Mutating a nanobody against coiled-coil domain-containing protein 25

The starting design is a 112-residue nanobody that sits across several strands and loops of its target, coiled-coil domain-containing protein 25. Every structure here, and every gain, loss or lack of change, is a computational estimate, not a measurement.

Target sequence: MVFYFTSSSVNSSAYTIYMGKDKYENEDLIKYGWPEDIWFHVDKLSSAHVYLRLHKGEKIEDIPKEVLMDCAHLVKANSIQGCKMNNVNVVYTPWSNLKKTADMDVGQIGFHRQKDVKIVTVEKKVNEILNRLEKTKMERFPDLEAEKECRDHEERNEKKAQIQEMKRREKEEMKKKREMDELRSYSSLMKVENMSSNQDGNDSDEFM

Starting nanobody: EVQLVESGGGLVQAGGSLRLSCVASGINFSSGFFAWYRQPPGNERDWVATIDDGQVRLADSVKGRFTVSRDNAKNTLYLQMNSLEPEDTATYYCWDILGQIWGQGTLVTVSS

Predicted structure:
Amino acid sequence: MVFYFTSSSVNSSAYTIYMGKDKYENEDLIKYGWPEDIWFHVDKLSSAHVYLRLHKGEKIEDIPKEVLMDCAHLVKANSIQGCKMNNVNVVYTPWSNLKKTADMDVGQIGFHRQKDVKIVTVEKKVNEILNRLEKTKMERFPDLEAEKECRDHEERNEKKAQIQEMKRREKEEMKKKREMDELRSYSSLMKVENMSSNQDGNDSDEFM
Amino acid sequence: EVQLVESGGGLVQAGGSLRLSCVASGINFSSGFFAWYRQPPGNERDWVATIDDGQVRLADSVKGRFTVSRDNAKNTLYLQMNSLEPEDTATYYCWDILGQIWGQGTLVTVSS
Repeated sequence: MVFYFTSSSVNSSAYTIYMGKDKYENEDLIKYGWPEDIWFHVDKLSSAHVYLRLHKGEKIEDIPKEVLMDCAHLVKANSIQGCKMNNVNVVYTPWSNLKKTADMDVGQIGFHRQKDVKIVTVEKKVNEILNRLEKTKMERFPDLEAEKECRDHEERNEKKAQIQEMKRREKEEMKKKREMDELRSYSSLMKVENMSSNQDGNDSDEFM
Repeated sequence: EVQLVESGGGLVQAGGSLRLSCVASGINFSSGFFAWYRQPPGNERDWVATIDDGQVRLADSVKGRFTVSRDNAKNTLYLQMNSLEPEDTATYYCWDILGQIWGQGTLVTVSS
């Protein structure tokens, strides 16, 4: 079972947040994460795994502050120790940076690049944030593999369309370049023809 | 490509009813996960409702007055709005939660 929440920003944008029920569900979420997903966890303490789904083309730096804090507060509230503490550090990184190897136990996770892990501090619990998120909460039993396959299929189709458009633009630019080169060659021939007339030049034609 | 198109907005008297539709294309609608949002004039976009299959969550301001349903055969999401109040005046949007795609919106005006 996976919990889903929504979070809004000042610019009338909304984001999907999801969280696994337990450590076994979290294994499936790691396996079928999206490239657009940002993983959140309490630093150095046990906690839920919270994922923020970015819009296509957004980067981790593009997360609105209100949305970032919604995710950080949610993961802090879902930590047995962290929920009772002030000034809790929350780490977050792209899903693609999560490293899960065959020798790791359930609930263990590493990072491919430590430098890509970011930190945000939750100073104290804010009930307004948690209550707002709770009102949007939905419990789902998603087909994670099917959802990811659908997302990957759409991405492949978009990339094909982009390549076709790039080739069309390149062909159009090459055509434009050839037309310009032809115009320059024609202009040069006209100048040579004029020089030939002047070389044959009659002095009385020096109106030239 | 995924597209959402809202319709059914218009002018209605306070206490009246209106049914909004959101037609989805380019997605597997029967497994879709959707929300309704509204943006009152000059204000931020507010969450109204979320639907996943038969599970519905409603904002407190619309509980008891609004219902959400879906017709998988028509790839259509519905928002039934009853007992409308002037405060319900807004542009209403449907949102694909998983794909994070907005419709263009439909305007609802509730006159007193």

Numbering is sequential along each chain, not an antibody scheme. The binder's CDR3 lies against target A14 to T16 and R53 to H55, while CDR2 follows target K137 to R140. In CDR1, F33 rests on target Y4, M138 and R140, and framework residues add contacts around target S12 and K135. All mutations are in the binder, and the starting design is the current lead at the outset.

1. What does Q100G in CDR3 do? It is predicted to weaken binding greatly. Q100 hydrogen-bonds to target T16, R53 and L54 and lies against R53 and H55. The variant has no reliable pose, plausibly because glycine lacks a side chain to bridge these two stretches.

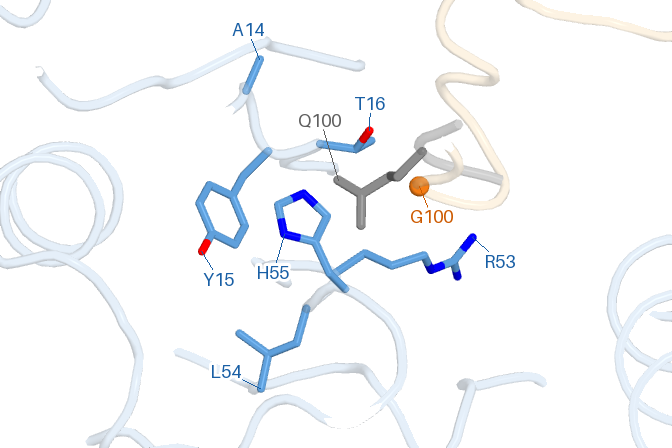
Q100G near target T16, R53, L54 and H55, with the old side chain gray, the new one orange and target residues blue. Each close-up shows one of several predicted models, with close polar atoms joined by dashes; only those that persist from model to model count as bonds in the text.

2. How does F33V+W95F+Q100H fare? It is much less likely to bind, by the model, and cannot be placed with confidence. F33 shrinks, as does W95, which covers target T6, A14 and Y15 from CDR3, and histidine may miss glutamine's hydrogen bonds. The three effects cannot be separated.

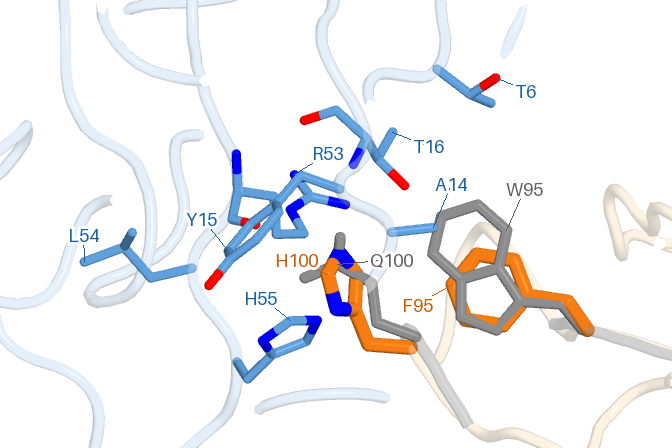
Q100H and W95F, laid onto the earlier pose, near target T6, Y15, T16 and R53.

3. What about F33I+F34L+Q100V? Predicted binding weakens sharply, leaving the pose uncertain. Valine cannot make Q100's side-chain hydrogen bonds, but F33's ring also goes, and changing F34, which has no consistent target contact, could affect the nanobody's fold.

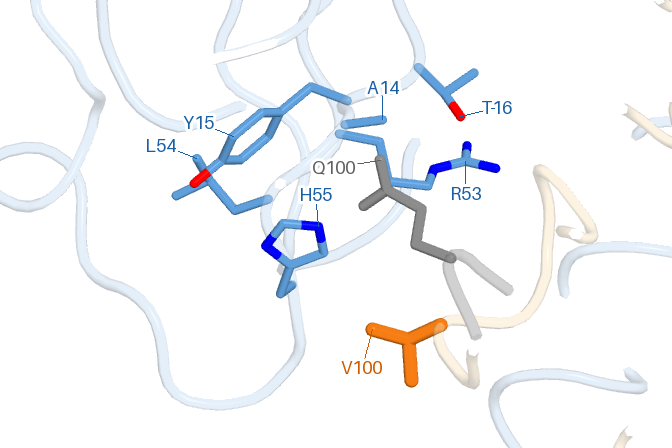
Q100V, laid onto the earlier pose, near target T16, R53 and H55.

4. What follows from F33I+R57N+L98I? The model makes this variant far less likely to bind and finds no dependable pose. In CDR2, R57 hydrogen-bonds to the backbone of target K137 and lies on M138, which the shorter asparagine may not reach. The two new isoleucines could also contribute.

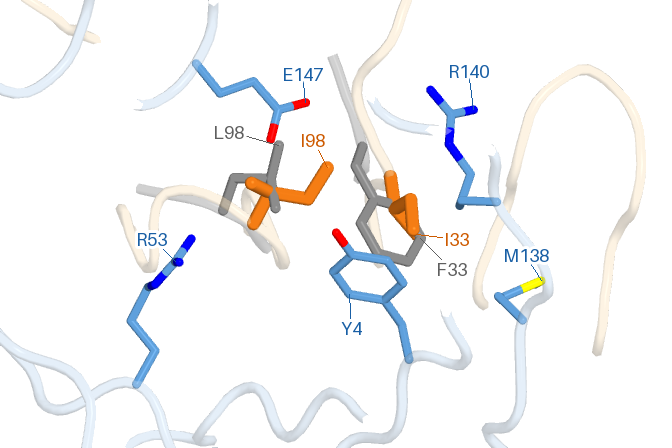
L98I and F33I near target Y4, R53, M138, R140 and E147.

5. What happens with W95V alone? It is predicted to weaken binding, and the placement becomes unreliable. A small branched side chain probably cannot cover target T6, A14 and Y15 as the broad indole ring does.

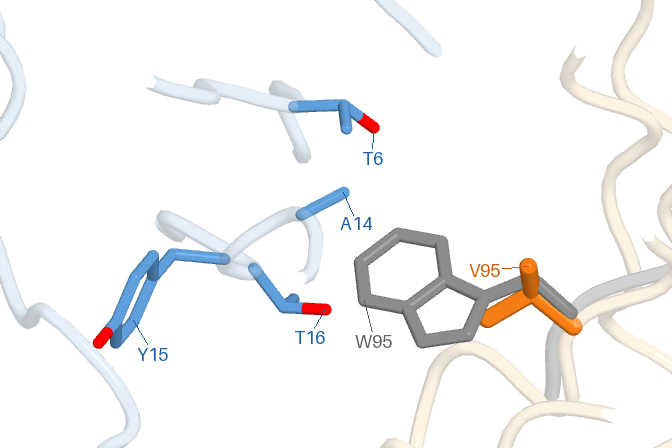
W95V near target T6, A14, Y15 and T16.

6. And with W95S+L98F? Binding is much less likely, by the model, with no trustworthy pose. Serine gives up the indole's surface, while phenylalanine adds a rigid ring where L98 only grazes target residues such as Y4, W34 and R53. Either may hurt.

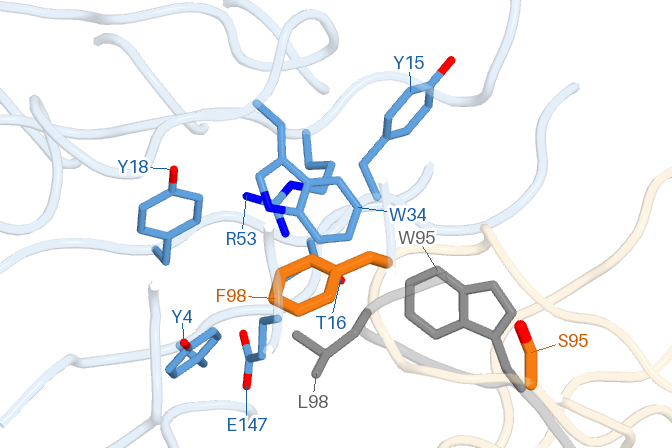
L98F and W95S near target Y4, Y15, W34 and R53.

7. What is the effect of T50V+Q55R in CDR2? The pair is predicted to weaken binding greatly, and the pose is unresolved. Both original residues touch target M138. Valine removes a hydroxyl and arginine adds positive charge near target K137 and R140, but neither is tested alone.

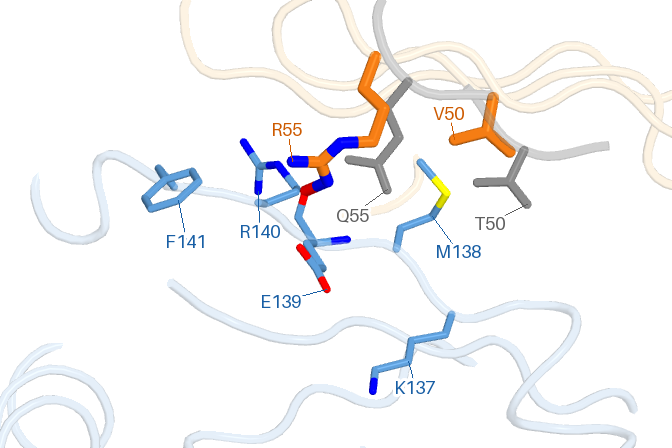
Q55R and T50V near target K137, M138 and R140.

8. How does F33I+L98I compare? It is far more likely to bind, by the model, and becomes the current lead. I33 keeps contact with target Y4 and R140. Where leucine made only glancing contact, I98 packs against target W34 and E147 and hydrogen-bonds through its backbone to R53. Binder S31 gains a backbone hydrogen bond to target R140 and binder V2 meets target E154, while framework contacts with target T6, S12 and K135 are lost. The branched side chains may let the nanobody settle differently. Variant 4 differs only by R57N, which isolates that mutation as harmful in this background.

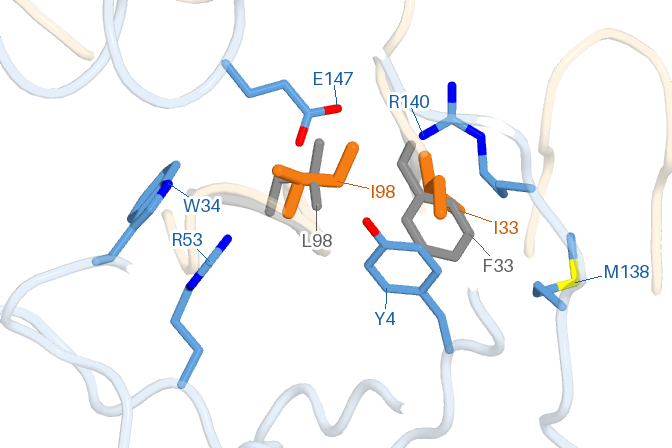
L98I and F33I near target Y4, W34, R53, R140 and E147.

9. What does G26S+D52N+R57S do? Predicted binding becomes much weaker. In the current lead, R57 hydrogen-bonds to the backbone of target K135 and K137, whereas serine merely brushes M138. N52 still touches target M138 and R140 but loses the salt bridge to R140, and position 26 stays peripheral. The CDR2 losses are the likelier cause.

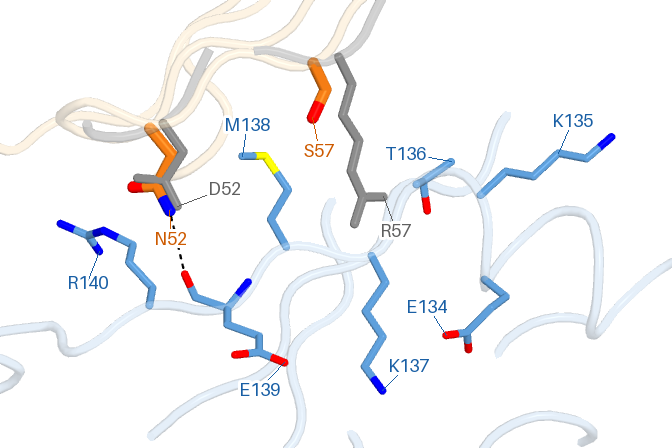
D52N and R57S near target K135, K137, M138 and R140.

10. How does G99N in CDR3 fare? The variant is less likely to bind, by the model. Both residues only skim target W34, but the neighboring binder Q100 loses contact with target Y15. Glycine may allow a loop shape that asparagine disturbs.

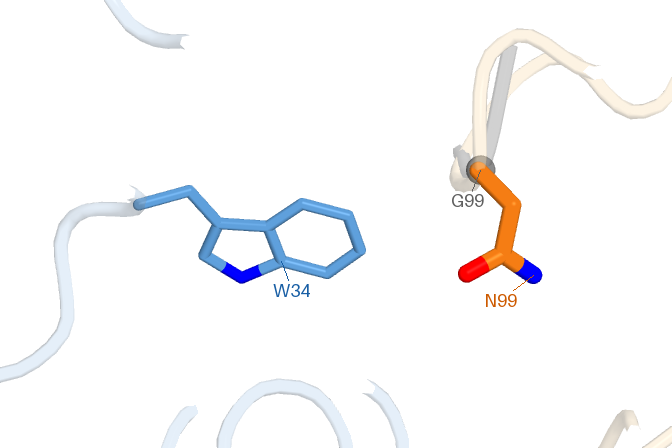
G99N beside target W34.

11. What comes of R57L+I98A? It is predicted to weaken binding greatly, and no pose is convincing. Leucine cannot supply R57's hydrogen bonds to the target backbone, and alanine has little surface to offer target W34 and E147. Both changes may matter.

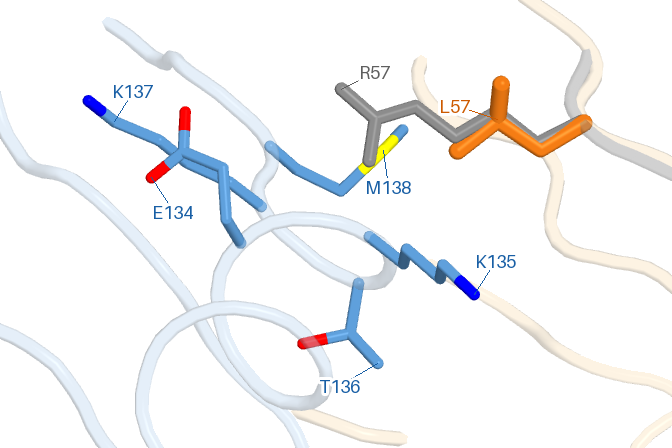
R57L, laid onto the earlier pose, near target K135 to M138.

12. What about N28P+S31G+D52W? This set is predicted to strengthen binding greatly and becomes the current lead. In CDR1, P28 settles against target C150, which asparagine hardly reached, and G31 keeps the backbone hydrogen bond to target R140. W52 lies on target M138, and binder I98 gains contact with target R140. The salt bridge from position 52 is therefore dispensable here. Better nonpolar packing may compensate, though no single mutation can take the credit.

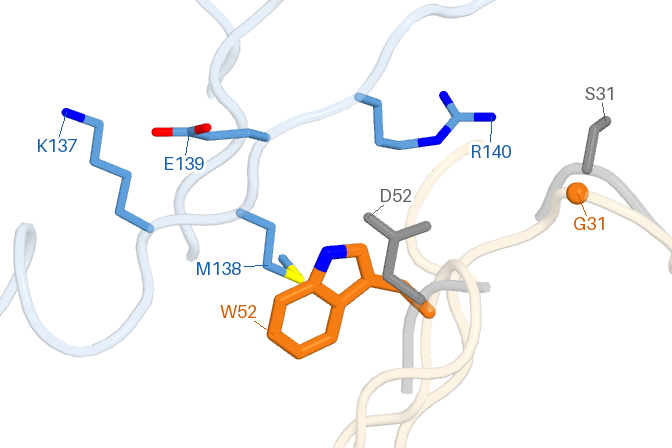
D52W and S31G near target M138, E139 and R140.

13. What does I33T do? It makes binding far less likely, by the model, and leaves the pose in doubt. I33 now lies against target Y4, M138 and R140. Threonine is also branched but is smaller and polar, so this patch seems to need more nonpolar surface.

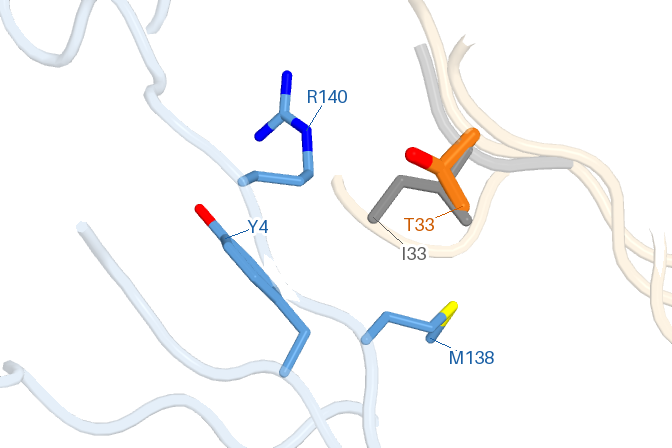
I33T, laid onto the earlier pose, near target Y4, M138 and R140.

14. How does G26S fare alone? Predicted binding is essentially unchanged, so the current lead stays. Serine rests on target E154, which glycine only grazes, but this edge contact seems to add little. That fits a CDR2 explanation for variant 9.

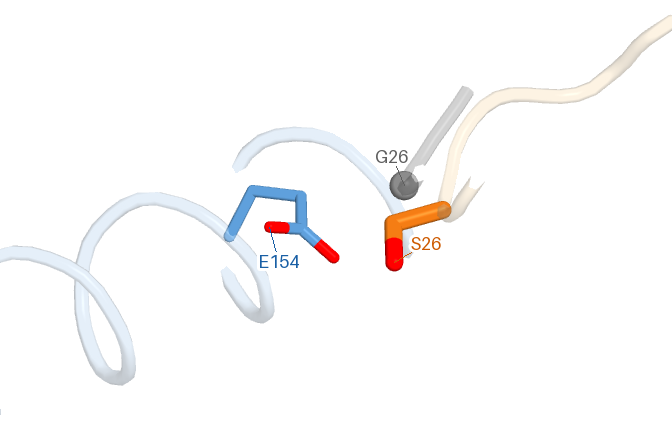
G26S beside target E154.

15. What happens with I97A in CDR3? It is predicted to strengthen binding and is carried forward. A97 gives up packing against target T16 but keeps its backbone hydrogen bond to that residue. Binder I98 gains target Y4 and loses E147, while binder Q100 loses packing on target T16 and a hydrogen bond to H55. The contacts alone do not explain the gain, though a smaller residue may ease the loop's fit.

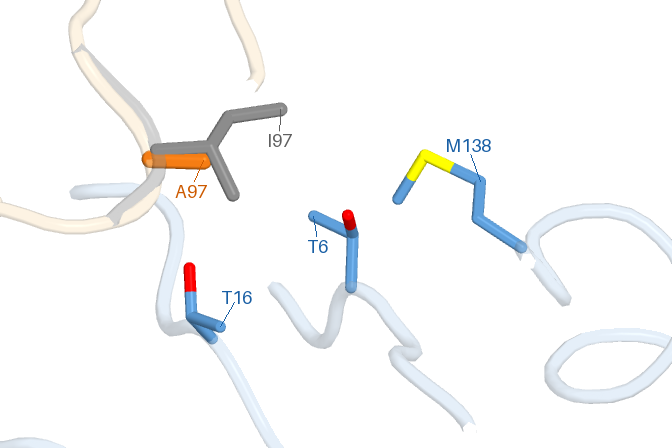
I97A near target T6, T16 and M138.

16. How does W52Y+R57Q+Q100V compare? By the model, it is much less likely to bind. Y52 loses tryptophan's hydrogen bond to the backbone of target E139. Q57 bonds to the backbone of target K137 but no longer to K135 or T136. V100 still touches target R53 and H55, without the hydrogen bonds to T16 and R53. The combined loss of polar contacts probably explains the drop.

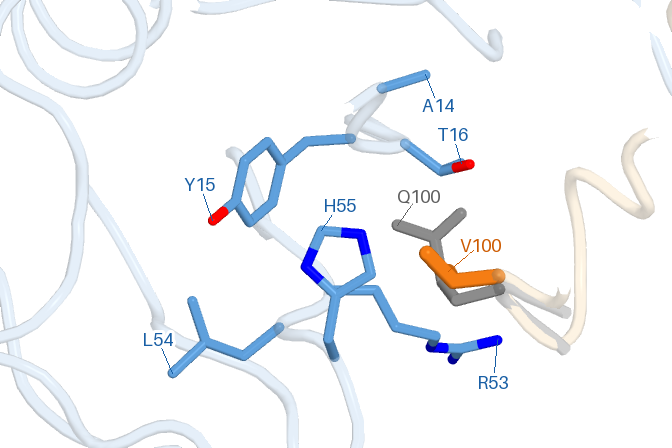
Q100V near target T16, R53 and H55.

17. What does W52Y do by itself? It is predicted to weaken binding. Tyrosine packs against target M138 and R140, and binder T50 gains contact with M138, yet the hydrogen bond to target E139 disappears. The indole seems to suit this strand better. The steeper drop in variant 16 suggests an added cost from R57Q, Q100V or both.

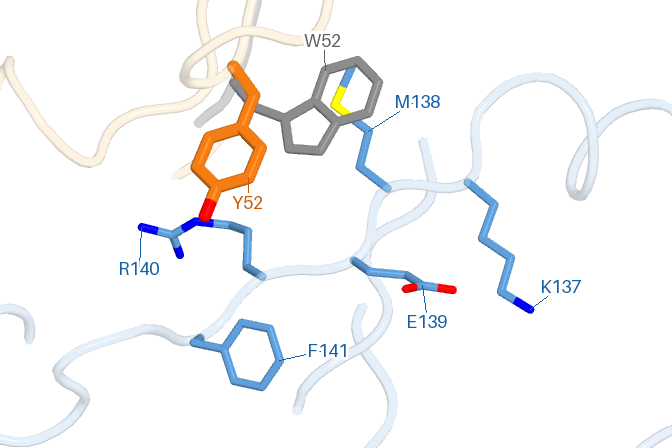
W52Y near target M138, E139 and R140.

18. What is the effect of I98Y? Predicted binding weakens greatly, and the pose becomes uncertain. I98 fits among target Y4, W34 and R140, with its backbone bonded to R53. A long, rigid phenol ring may be too bulky there.

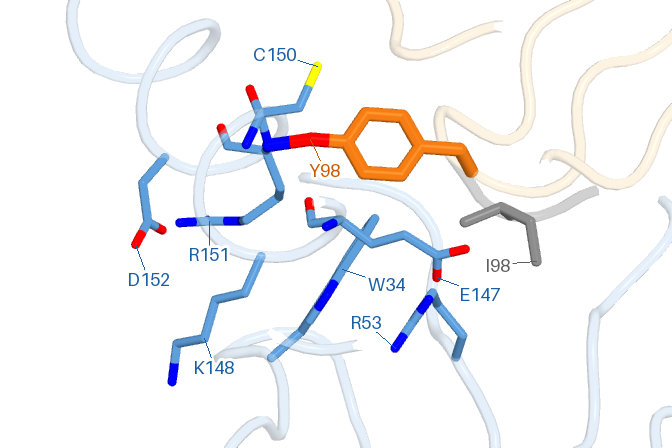
I98Y near target W34, R53 and E147.

The best design is variant 15, which carries N28P+S31G+F33I+D52W+I97A+L98I. It has a confidently modelled interface and is far more likely to bind than the start, by the model.

Final nanobody: EVQLVESGGGLVQAGGSLRLSCVASGIPFSGGIFAWYRQPPGNERDWVATIWDGQVRLADSVKGRFTVSRDNAKNTLYLQMNSLEPEDTATYYCWDAIGQIWGQGTLVTVSS

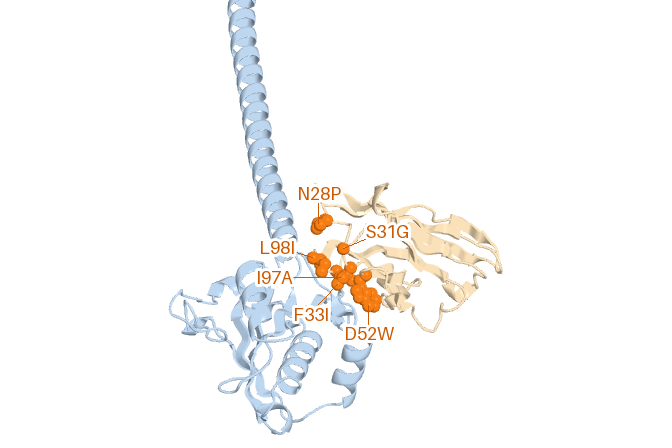
The final complex, with the target pale blue, the binder pale orange and side chains that differ from the start as orange spheres.

Against this target, the predictions favor compact nonpolar packing flanked by hydrogen bonds to the target backbone. Isoleucines at binder positions 33 and 98 share target Y4 and R140, with I98 also meeting W34. Tryptophan suits position 95, over target T6, A14 and Y15, and position 52, along target M138 and E139. Long polar side chains hold either side: R57 on the backbone of target K135 to K137, and Q100 between target T16 and R53.

The predictions also favor small residues in CDR3, alanine at 97 and glycine at 99. P28 and G31 are supported only as part of a set, and position 26 accepts glycine or serine. They argue against shortening R57, removing Q100's side chain, shrinking either tryptophan, or placing threonine at 33 or tyrosine at 98.